Target, elongation factor Ts from *Fervidobacterium nodosum*: MEISAQMVKELRERTGAGMMDCKNALAEANGDFEKAIEILRKKGLAKAAKKAGRETKEGLIISYVHHNGKIGVLLELNCETDFVARTDDFKELGNKIAMHIAAMSPRWVTREEVPADVIEKEKEIYREQLKDSGKPAQVIEKIIEGKLESFYQDNCLLEQKFALDQNVTIKDMIQQAIAKIGENIQVSRFVRMQIGE

Starting binder, a nanobody (VHH): QVQLVESGGGLVQPGGSLRLSCAASGRDFSKYDINWVRQPPGKGLEWVSGIIIKKGFTTYADSVEGRFTIIRDNDKKMVYLQMTSLKTEDTAVYYCAKGVGLETVEGLDYEGQGTQVTVSS

Predicted complex (target, then binder):
Amino acid sequence: MEISAQMVKELRERTGAGMMDCKNALAEANGDFEKAIEILRKKGLAKAAKKAGRETKEGLIISYVHHNGKIGVLLELNCETDFVARTDDFKELGNKIAMHIAAMSPRWVTREEVPADVIEKEKEIYREQLKDSGKPAQVIEKIIEGKLESFYQDNCLLEQKFALDQNVTIKDMIQQAIAKIGENIQVSRFVRMQIGE
Amino acid sequence: QVQLVESGGGLVQPGGSLRLSCAASGRDFSKYDINWVRQPPGKGLEWVSGIIIKKGFTTYADSVEGRFTIIRDNDKKMVYLQMTSLKTEDTAVYYCAKGVGLETVEGLDYEGQGTQVTVSS
């Protein structure tokens, strides 16, 4: 496979990507320009996701109290600058996420925050449910893995489907806001209280 | 796959009360979000109230908050709309619908003929 300097220059002009990234994309695509463009698009999304890990020291505390007075939420939504924190787009995102937390009762922001002992207790419950199934142990372990995936999707805020539009997740909404606003945005933490819990 | 049938409409005077019923049949009642929407005479559909059945979480349009209460009965597969302090502007055909979210009329599945509520002196 041969990648010329002219091919790299042309891809750079069409995409705005760095010279080494263009060279690597053309090499991976075996010289196919359209495939190389798609490789660069995926890398751009990955770079945006890595930007999403950047420090966020500004933001808002958003409060939501449900109309019945029985559910309350405080949400810390962070961004990089106070300018973004004051925008209507940022405030609207925060209000939507806080209401969603009230509706869907997530326990953690991310799956990485779930304590190991909680995970092991869930797995033991799943094993007990399956112990008389007659299935091989390898099949049972794959079923347990699937049940644990559902557990994360039900209990981790970023993986929940949005209460007002179940075509998107909370993670999707945050990623769309990051793309639109151009700053990293993170949910740091939340508190949900409900009368009688 | 759940099917919804509305009932309980009627003629009431301003300030009166009425309870609409939404009877569900079929499987998986608890997996749906149920919304009440209404169509006033000569107007388009407007969203009134909704409930996430699994969570019991309820929402209301500003125009009905404090006057209307959406209620579920999972054992009987019923959703009710308890209306109080009715006003002439509440006159409409009311529908219950299933959908993939709350607080919208778009994407809702309207299966019934609706139930007429008329608030008139």
């Amino acid at each position: 496979m041969e990648i010329s300097a002219q091919m790299v220059k042309e891809l750079r002009e069409r995409t705005g990507a760095g010279m080494m990234d263009c060279k690597n994309a053309l090499a991976e695509a075996n010289g196919d320009f359209e495939k190389a463009i798609e490789i660069l698009r995926k890398k751009g999304l990955a770079k945006a996701a890595k930007k999403a890990g950047r420090e966020t020291k500004e933001g808002l505390i958003i409060s939501y109290v449900h109309h019945n007075g029985k559910i309350g939420v405080l949400l810390e939504l962070n961004c990089e600058t106070d300018f973004v924190a004051r925008t209507d787009d940022f405030k609207e995102l925060g209000n939507k996420i806080a209401m969603h937390i009230a509706a869907m009762s997530p326990r953690w922001v991310t799956r990485e925050e779930v304590p190991a002992d909680v995970i092991e207790k869930e797995k033991e419950i799943y094993r007990e449910q399956l112990k008389d199934s007659g299935k091989p142990a390898q099949v049972i372990e794959k079923i347990i893995e699937g049940k644990l995936e559902s557990f994360y999707q039900d209990n981790c805020l970023l993986e929940q489907k949005f209460a007002l539009d179940q075509n998107v997740t909370i993670k999707d909404m945050i990623q769309q806001a990051i793309a639109k606003i151009g700053e990293n945005i993170q949910v740091s933490r939340f508190v949900r209280m409900q009368i009688g819990e | 796959q759940v099917q919804l049938v509305e009932s309980g409409g009627g003629l009431v005077q301003p300030g009166g009360s009425l309870r609409l019923s939404c009877a569900a049949s079929g499987r998986d009642f608890s997996k749906y979000d149920i919304n009440w929407v209404r169509q006033p005479p000569g107007k388009g559909l407007e969203w009134v109230s909704g409930i996430i059945i699994k969570k019991g979480f309820t929402t209301y349009a500003d125009s009905v908050e404090g006057r209307f209460t959406i209620i579920r009965d999972n054992d009987k597969k019923m959703v009710y709309l308890q209306m109080t302090s009715l006003k002439t502007e509440d006159t409409a055909v009311y529908y219950c619908a299933k959908g993939v979210g709350l607080e919208t009329v778009e994407g809702l599945d309207y299966e019934g003929q609706g139930t007429q509520v008329t608030v008139s002196s």

The site on the target comprised two loop segments, H66–N68 and A163–N167, together with the strand residue I71 and the helical residues M99, A102, A103, M104 and D154. Numbering runs sequentially along each chain and follows no antibody scheme. All structures and binding effects described here were computed, not measured. Each variant was made from, and compared with, the best design so far, termed the incumbent.

## Variant 1: E106R

E106R reversed a charge in the binder's CDR3, where the glutamate had no persistent contact with the target. Computed binding was essentially unaltered, and the starting design remained the incumbent. The arginine formed a salt bridge with target E13 but also lay against the like-charged R14, so attraction and repulsion may have cancelled. Contacts elsewhere were both gained and lost.

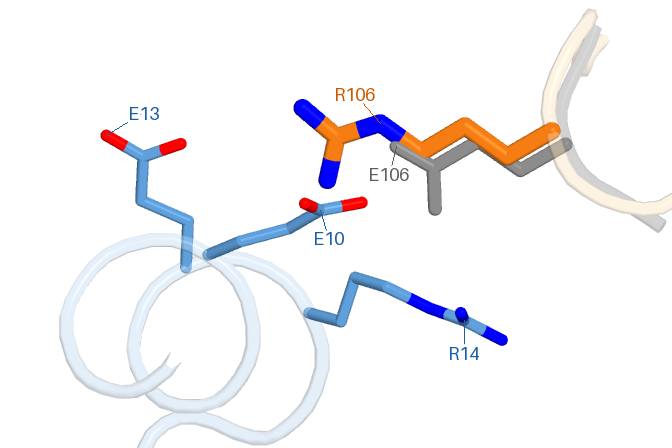
E106R near target E10, E13 and R14, with the old binder overlaid on the new pose (old side chain gray, new orange, target residues blue). Dashes in these pictures mark polar contacts in a single prediction; a bond that most other predictions lack is treated as absent in the text.

## Variant 2: I52F+G101P

Binder I52 had only grazed target A103, M104 and A163, while binder G101 had brushed target A163 and L164. The predicted outcome of I52F+G101P was a loss of affinity, and the pair was discarded. No reliable pose emerged. The larger ring may have crowded the interface, or proline may have distorted CDR3, but the two effects could not be separated.

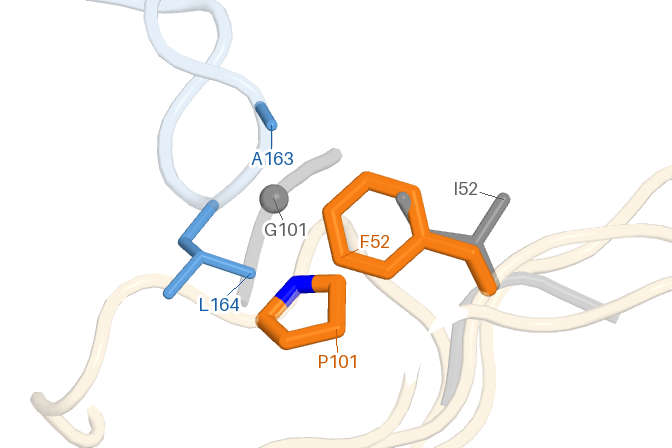
I52F+G101P near target A163 and L164, with the old binder overlaid on the new pose.

## Variant 3: F57S+L102M

In CDR2, F57 had rested against target H66, I71, M99, A102 and A103, whereas binder L102 had scarcely reached target A163 and L164. F57S+L102M was expected to weaken binding and was dropped. The binder could not be placed with confidence. Removing the ring from a largely hydrophobic patch was the likelier cause, although L102M may have contributed.

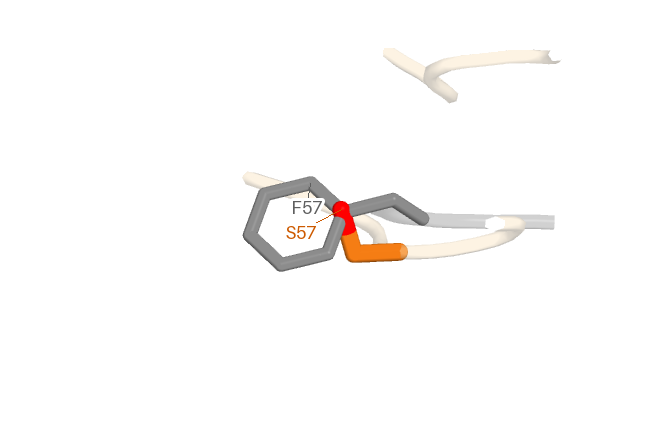
F57S, with the old binder overlaid on the new pose and no target residue close enough to draw.

## Variant 4: K55H

K55H replaced a lysine that lay against target M104 and hydrogen-bonded to its backbone. Computed binding was weaker, so the lysine stayed. The new pose was uncertain, but the shorter, mostly neutral histidine probably could not both cover the methionine and reach its backbone.

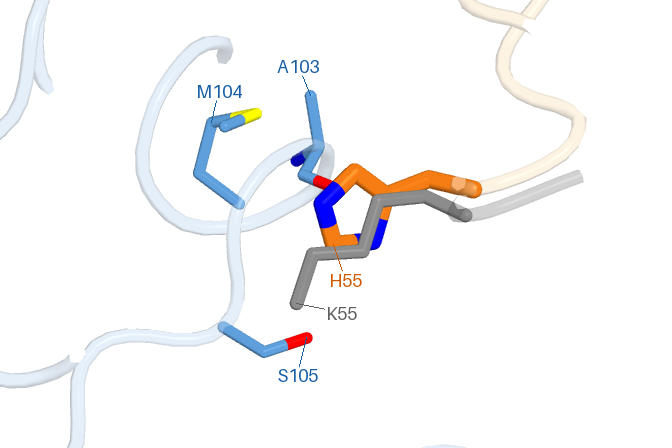
K55H beside target A103, M104 and S105.

## Variant 5: T59Q

T59Q lengthened a side chain that had made only marginal contact with target H67. A loss of affinity was predicted, and the change was rejected. There was no dependable pose from which to explain the result, though space beside the histidine may have been limited.

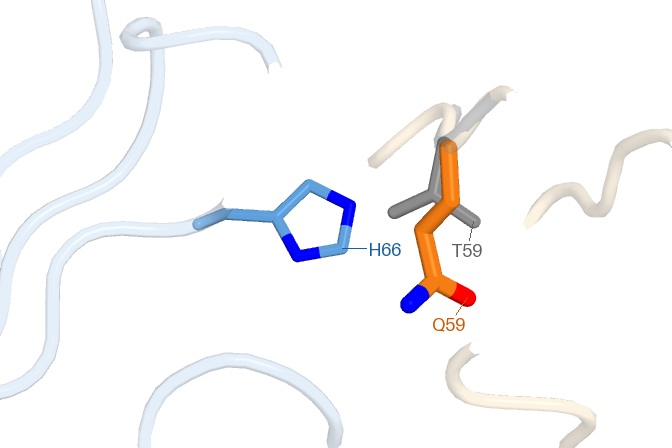
T59Q near target H66, with the old binder overlaid on the new pose.

## Variant 6: D33F+T59S

D33F+T59S replaced a CDR1 aspartate that hydrogen-bonded to target Q166, along with the threonine bordering target H67. The pair was expected to strengthen binding, and this variant became the incumbent. Binder F33 settled against target A163 and Q166, while the serine still only grazed H67. Exchanging a charge that is costly to bury for a nonpolar surface may have helped, but neither change was tested alone.

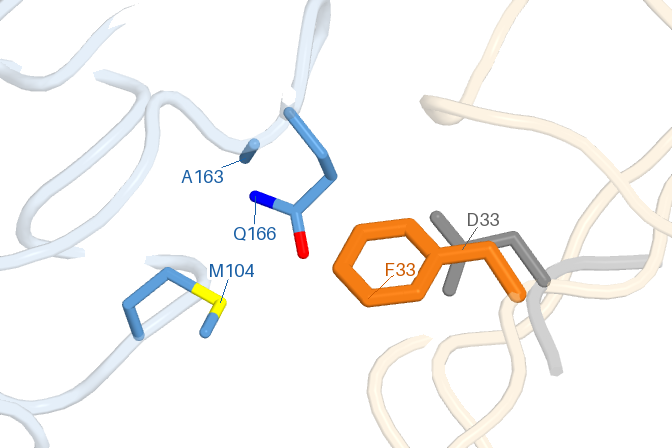
D33F beside target M104, A163 and Q166.

## Variant 7: T58H

T58H altered a residue whose backbone hydrogen-bonded to target H66 and H67. Computed binding was about the same, and threonine was retained. Histidine kept both bonds, suggesting that this position acted mainly through its backbone.

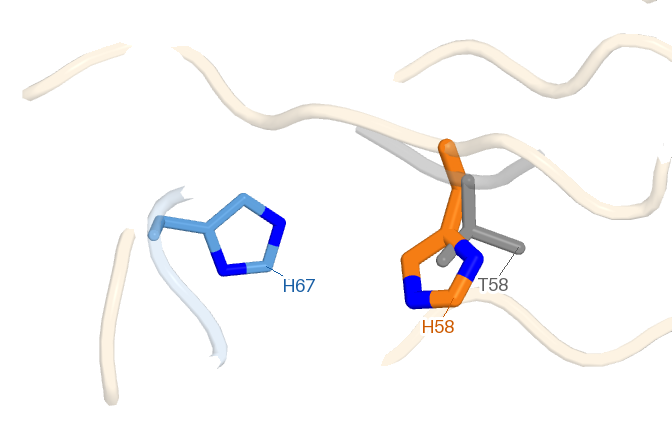
T58H beside target H67.

## Variant 8: F33N

F33N put a small amide in place of the ring lying against target A163 and Q166. No appreciable change in affinity was predicted, so phenylalanine stayed. Asparagine hydrogen-bonded to Q166 and the A163 backbone. Binder K31 and I52 also gained contacts, while binder L102 lost a backbone bond to target A163. Polar bonds apparently substituted for packing, so an aromatic ring did not seem essential here.

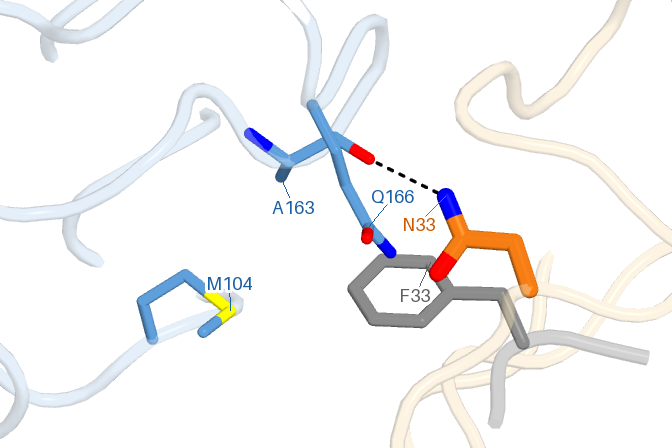
F33N beside target M104, A163 and Q166.

## Variant 9: F57I

F57I substituted a branched aliphatic side chain for the ring contacting target H66, A102 and A103. It was expected to weaken binding greatly and was discarded. No credible pose was found. Because this change was made alone, it suggested that hydrophobicity was insufficient and that the patch favored the reach and flat face of phenylalanine.

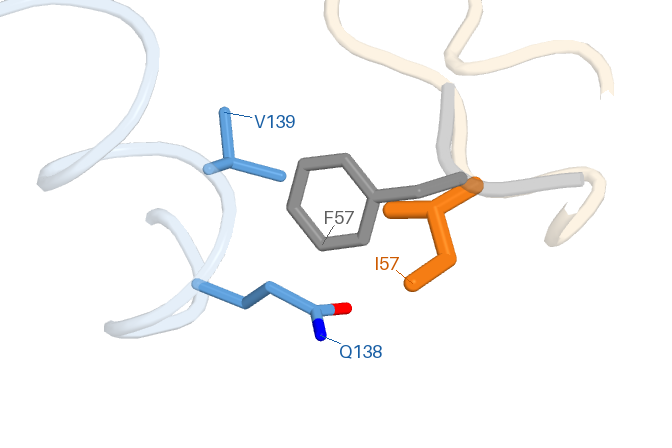
F57I near target Q138 and V139, with the old binder overlaid on the new pose.

## Variant 10: E103Y

E103Y replaced a CDR3 glutamate that leaned on target L164. Computed binding was tighter, and the change was carried forward. Tyrosine kept that contact, and its ring was presumably a better partner for leucine than a charged side chain had been. Elsewhere, binder I52 gained packing against target M104, and binder T58 lost its bond to target H67.

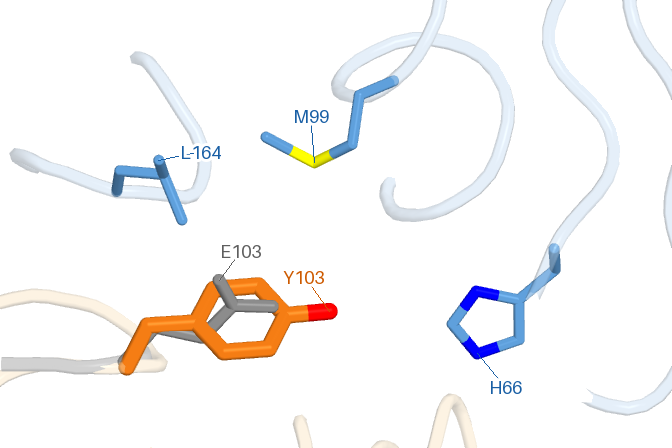
E103Y among target H66, M99 and L164.

## Variant 11: E106K

E106K placed a lysine where glutamate still had no lasting target contact. The predicted outcome was a gain of affinity, making this the incumbent. Lysine found no stable partner either, so contacts did not explain the gain. A longer-range electrostatic benefit was possible, which for arginine in variant 1 might have been offset by its approach to target R14.

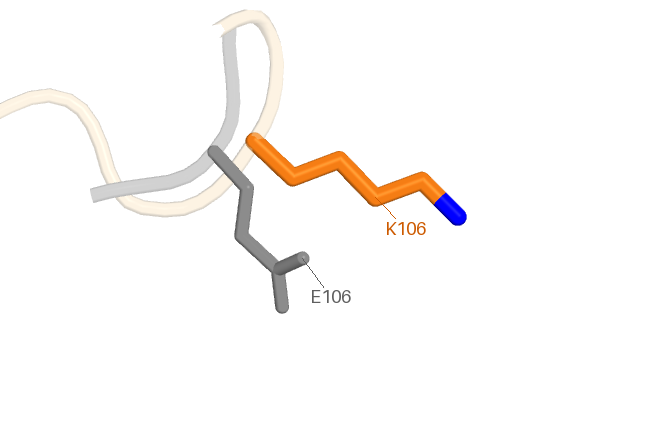
E106K, with no target residue close enough to draw.

## Variant 12: S30N

S30N altered a CDR1 serine that did not consistently touch the target. Binding was expected to remain much the same, and the incumbent stood. Asparagine was likewise unengaged, which probably accounted for the tolerance. Binder Y103 gained contact with target M99, while binder S59 lost a hydrogen bond that it had by then formed with target H67.

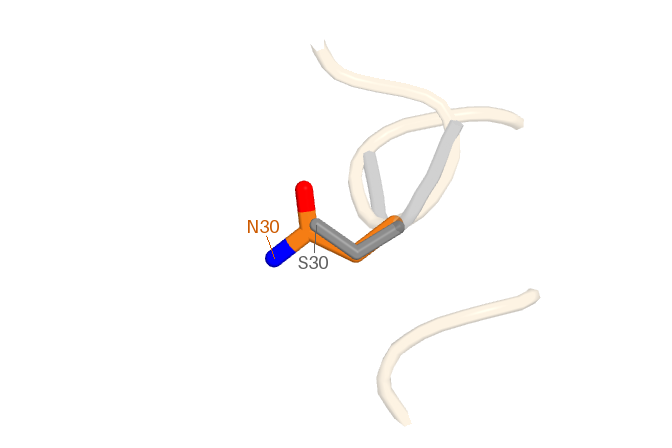
S30N, with no target residue within drawing range.

## Variant 13: K31N

K31N removed the charge from the neighboring residue, which also lacked a regular target partner. Computed binding was slightly tighter, and the change was kept. Asparagine made no persistent contact, leaving this small gain without a structural explanation.

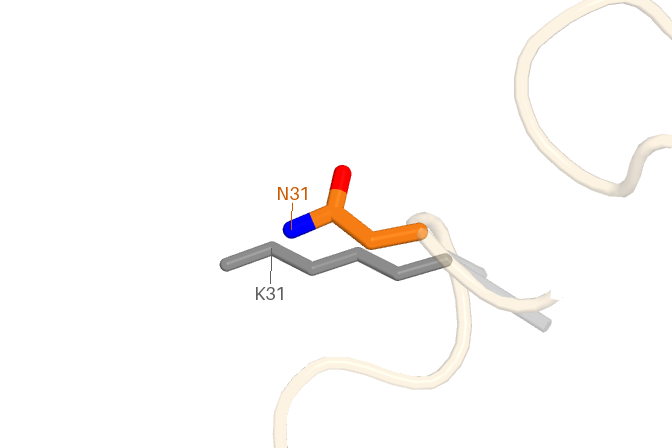
K31N, with no target residue near enough to show.

## Variant 14: F33Y+F57W

F33Y+F57W enlarged two binder rings, the first lying against target A163 and Q166 and the second against target H66, I71, A102 and A103. A large loss of affinity was predicted, and both phenylalanines were retained. The pose was unreliable. Given the earlier sensitivity of position 57, a poorly fitting tryptophan seemed plausible, but an effect of the tyrosine hydroxyl could not be excluded.

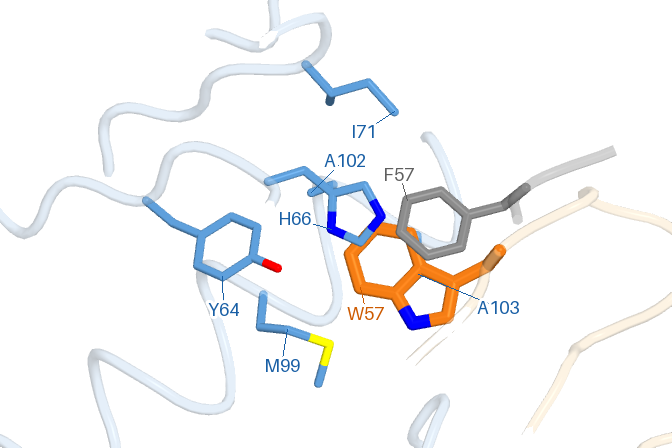
F57W among target Y64, H66, I71, M99, A102 and A103.

## Variant 15: V100L

V100L extended a CDR3 residue joined to target Q166 by a hydrogen bond between backbones. It was expected to leave binding about unchanged and was not adopted. The bond persisted, and binder E65 gained one to target H67. The extra carbon probably mattered little to a main-chain contact.

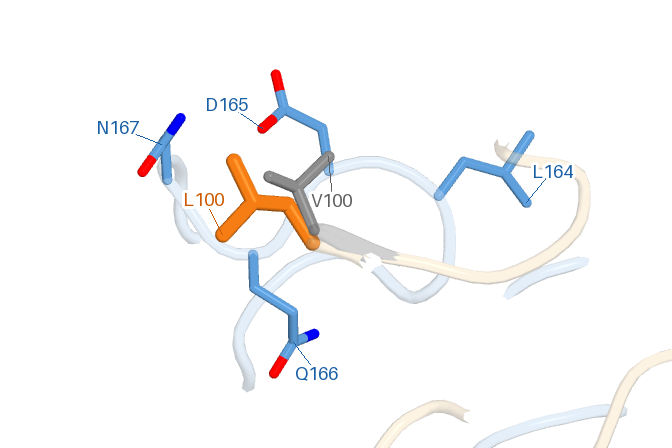
V100L beside target L164, D165, Q166 and N167.

## Variant 16: V100P

V100P introduced a cyclic residue in place of the same valine, with its backbone bond to target Q166. Computed binding was weaker, so valine stayed. The bond survived, presumably through the carbonyl, since proline has no amide hydrogen. Binder I52 lost contact with target A103, while binder Y103 gained contact with target M99. Proline may have restricted the loop unfavorably, though these shifts did not establish a cause.

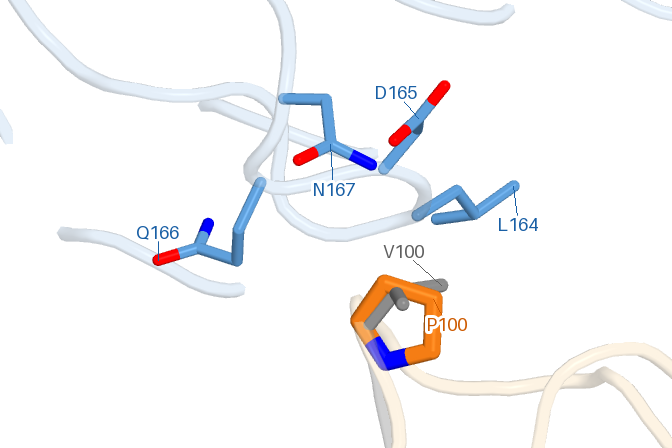
V100P beside target L164, D165, Q166 and N167.

## The resulting design and the target's preferences

The best design was variant 13, carrying K31N+D33F+T59S+E103Y+E106K. Its interface was modelled with confidence, and its predicted binding was far better than that of the starting nanobody.

Final sequence: QVQLVESGGGLVQPGGSLRLSCAASGRDFSNYFINWVRQPPGKGLEWVSGIIIKKGFTSYADSVEGRFTIIRDNDKKMVYLQMTSLKTEDTAVYYCAKGVGLYTVKGLDYEGQGTQVTVSS

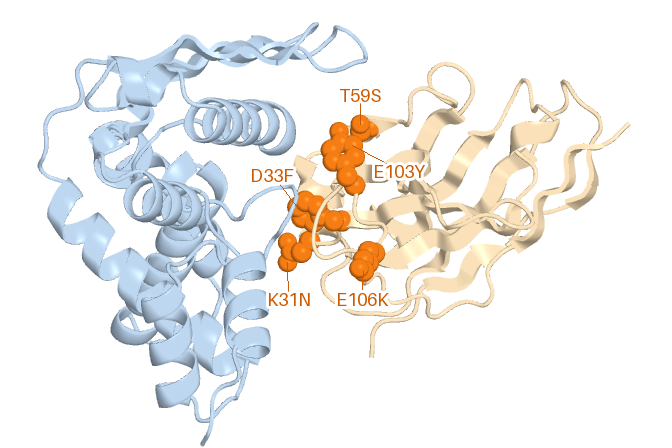
The final complex, with the target pale blue, the binder pale orange and side chains that differ from the start as orange spheres.

CDR2 and the residues following it carried much of the modelled interface. Binder F57 covered target H66, I71, A102 and A103, binder I52 lay against target A103 and M104, and binder K55 engaged M104 as well. Binder K54, which was never varied, formed a salt bridge with target D154. Binder T58, S59, Y60 and E65 held the target's H66–H67 loop. Along the other target loop, binder V100 and L102 made backbone bonds to Q166 and A163 respectively, flanked by the rings of binder F33 and Y103.

In the binder, the predictions favored phenylalanine at 57, lysine at 55 and tyrosine at 103, facing target L164. They also favored an uncharged residue at 33, either phenylalanine or asparagine, in combination with a small serine at 59. Outside the direct contacts, lysine at 106 and, slightly, asparagine at 31 were preferred. Positions that bonded through their backbone tolerated some variation, namely histidine at 58 and leucine at 100. The predictions argued against isoleucine at 57 most strongly among single changes, and also against histidine at 55, glutamine at 59 and proline at 100. I52F+G101P, F57S+L102M and especially F33Y+F57W were disfavored as pairs.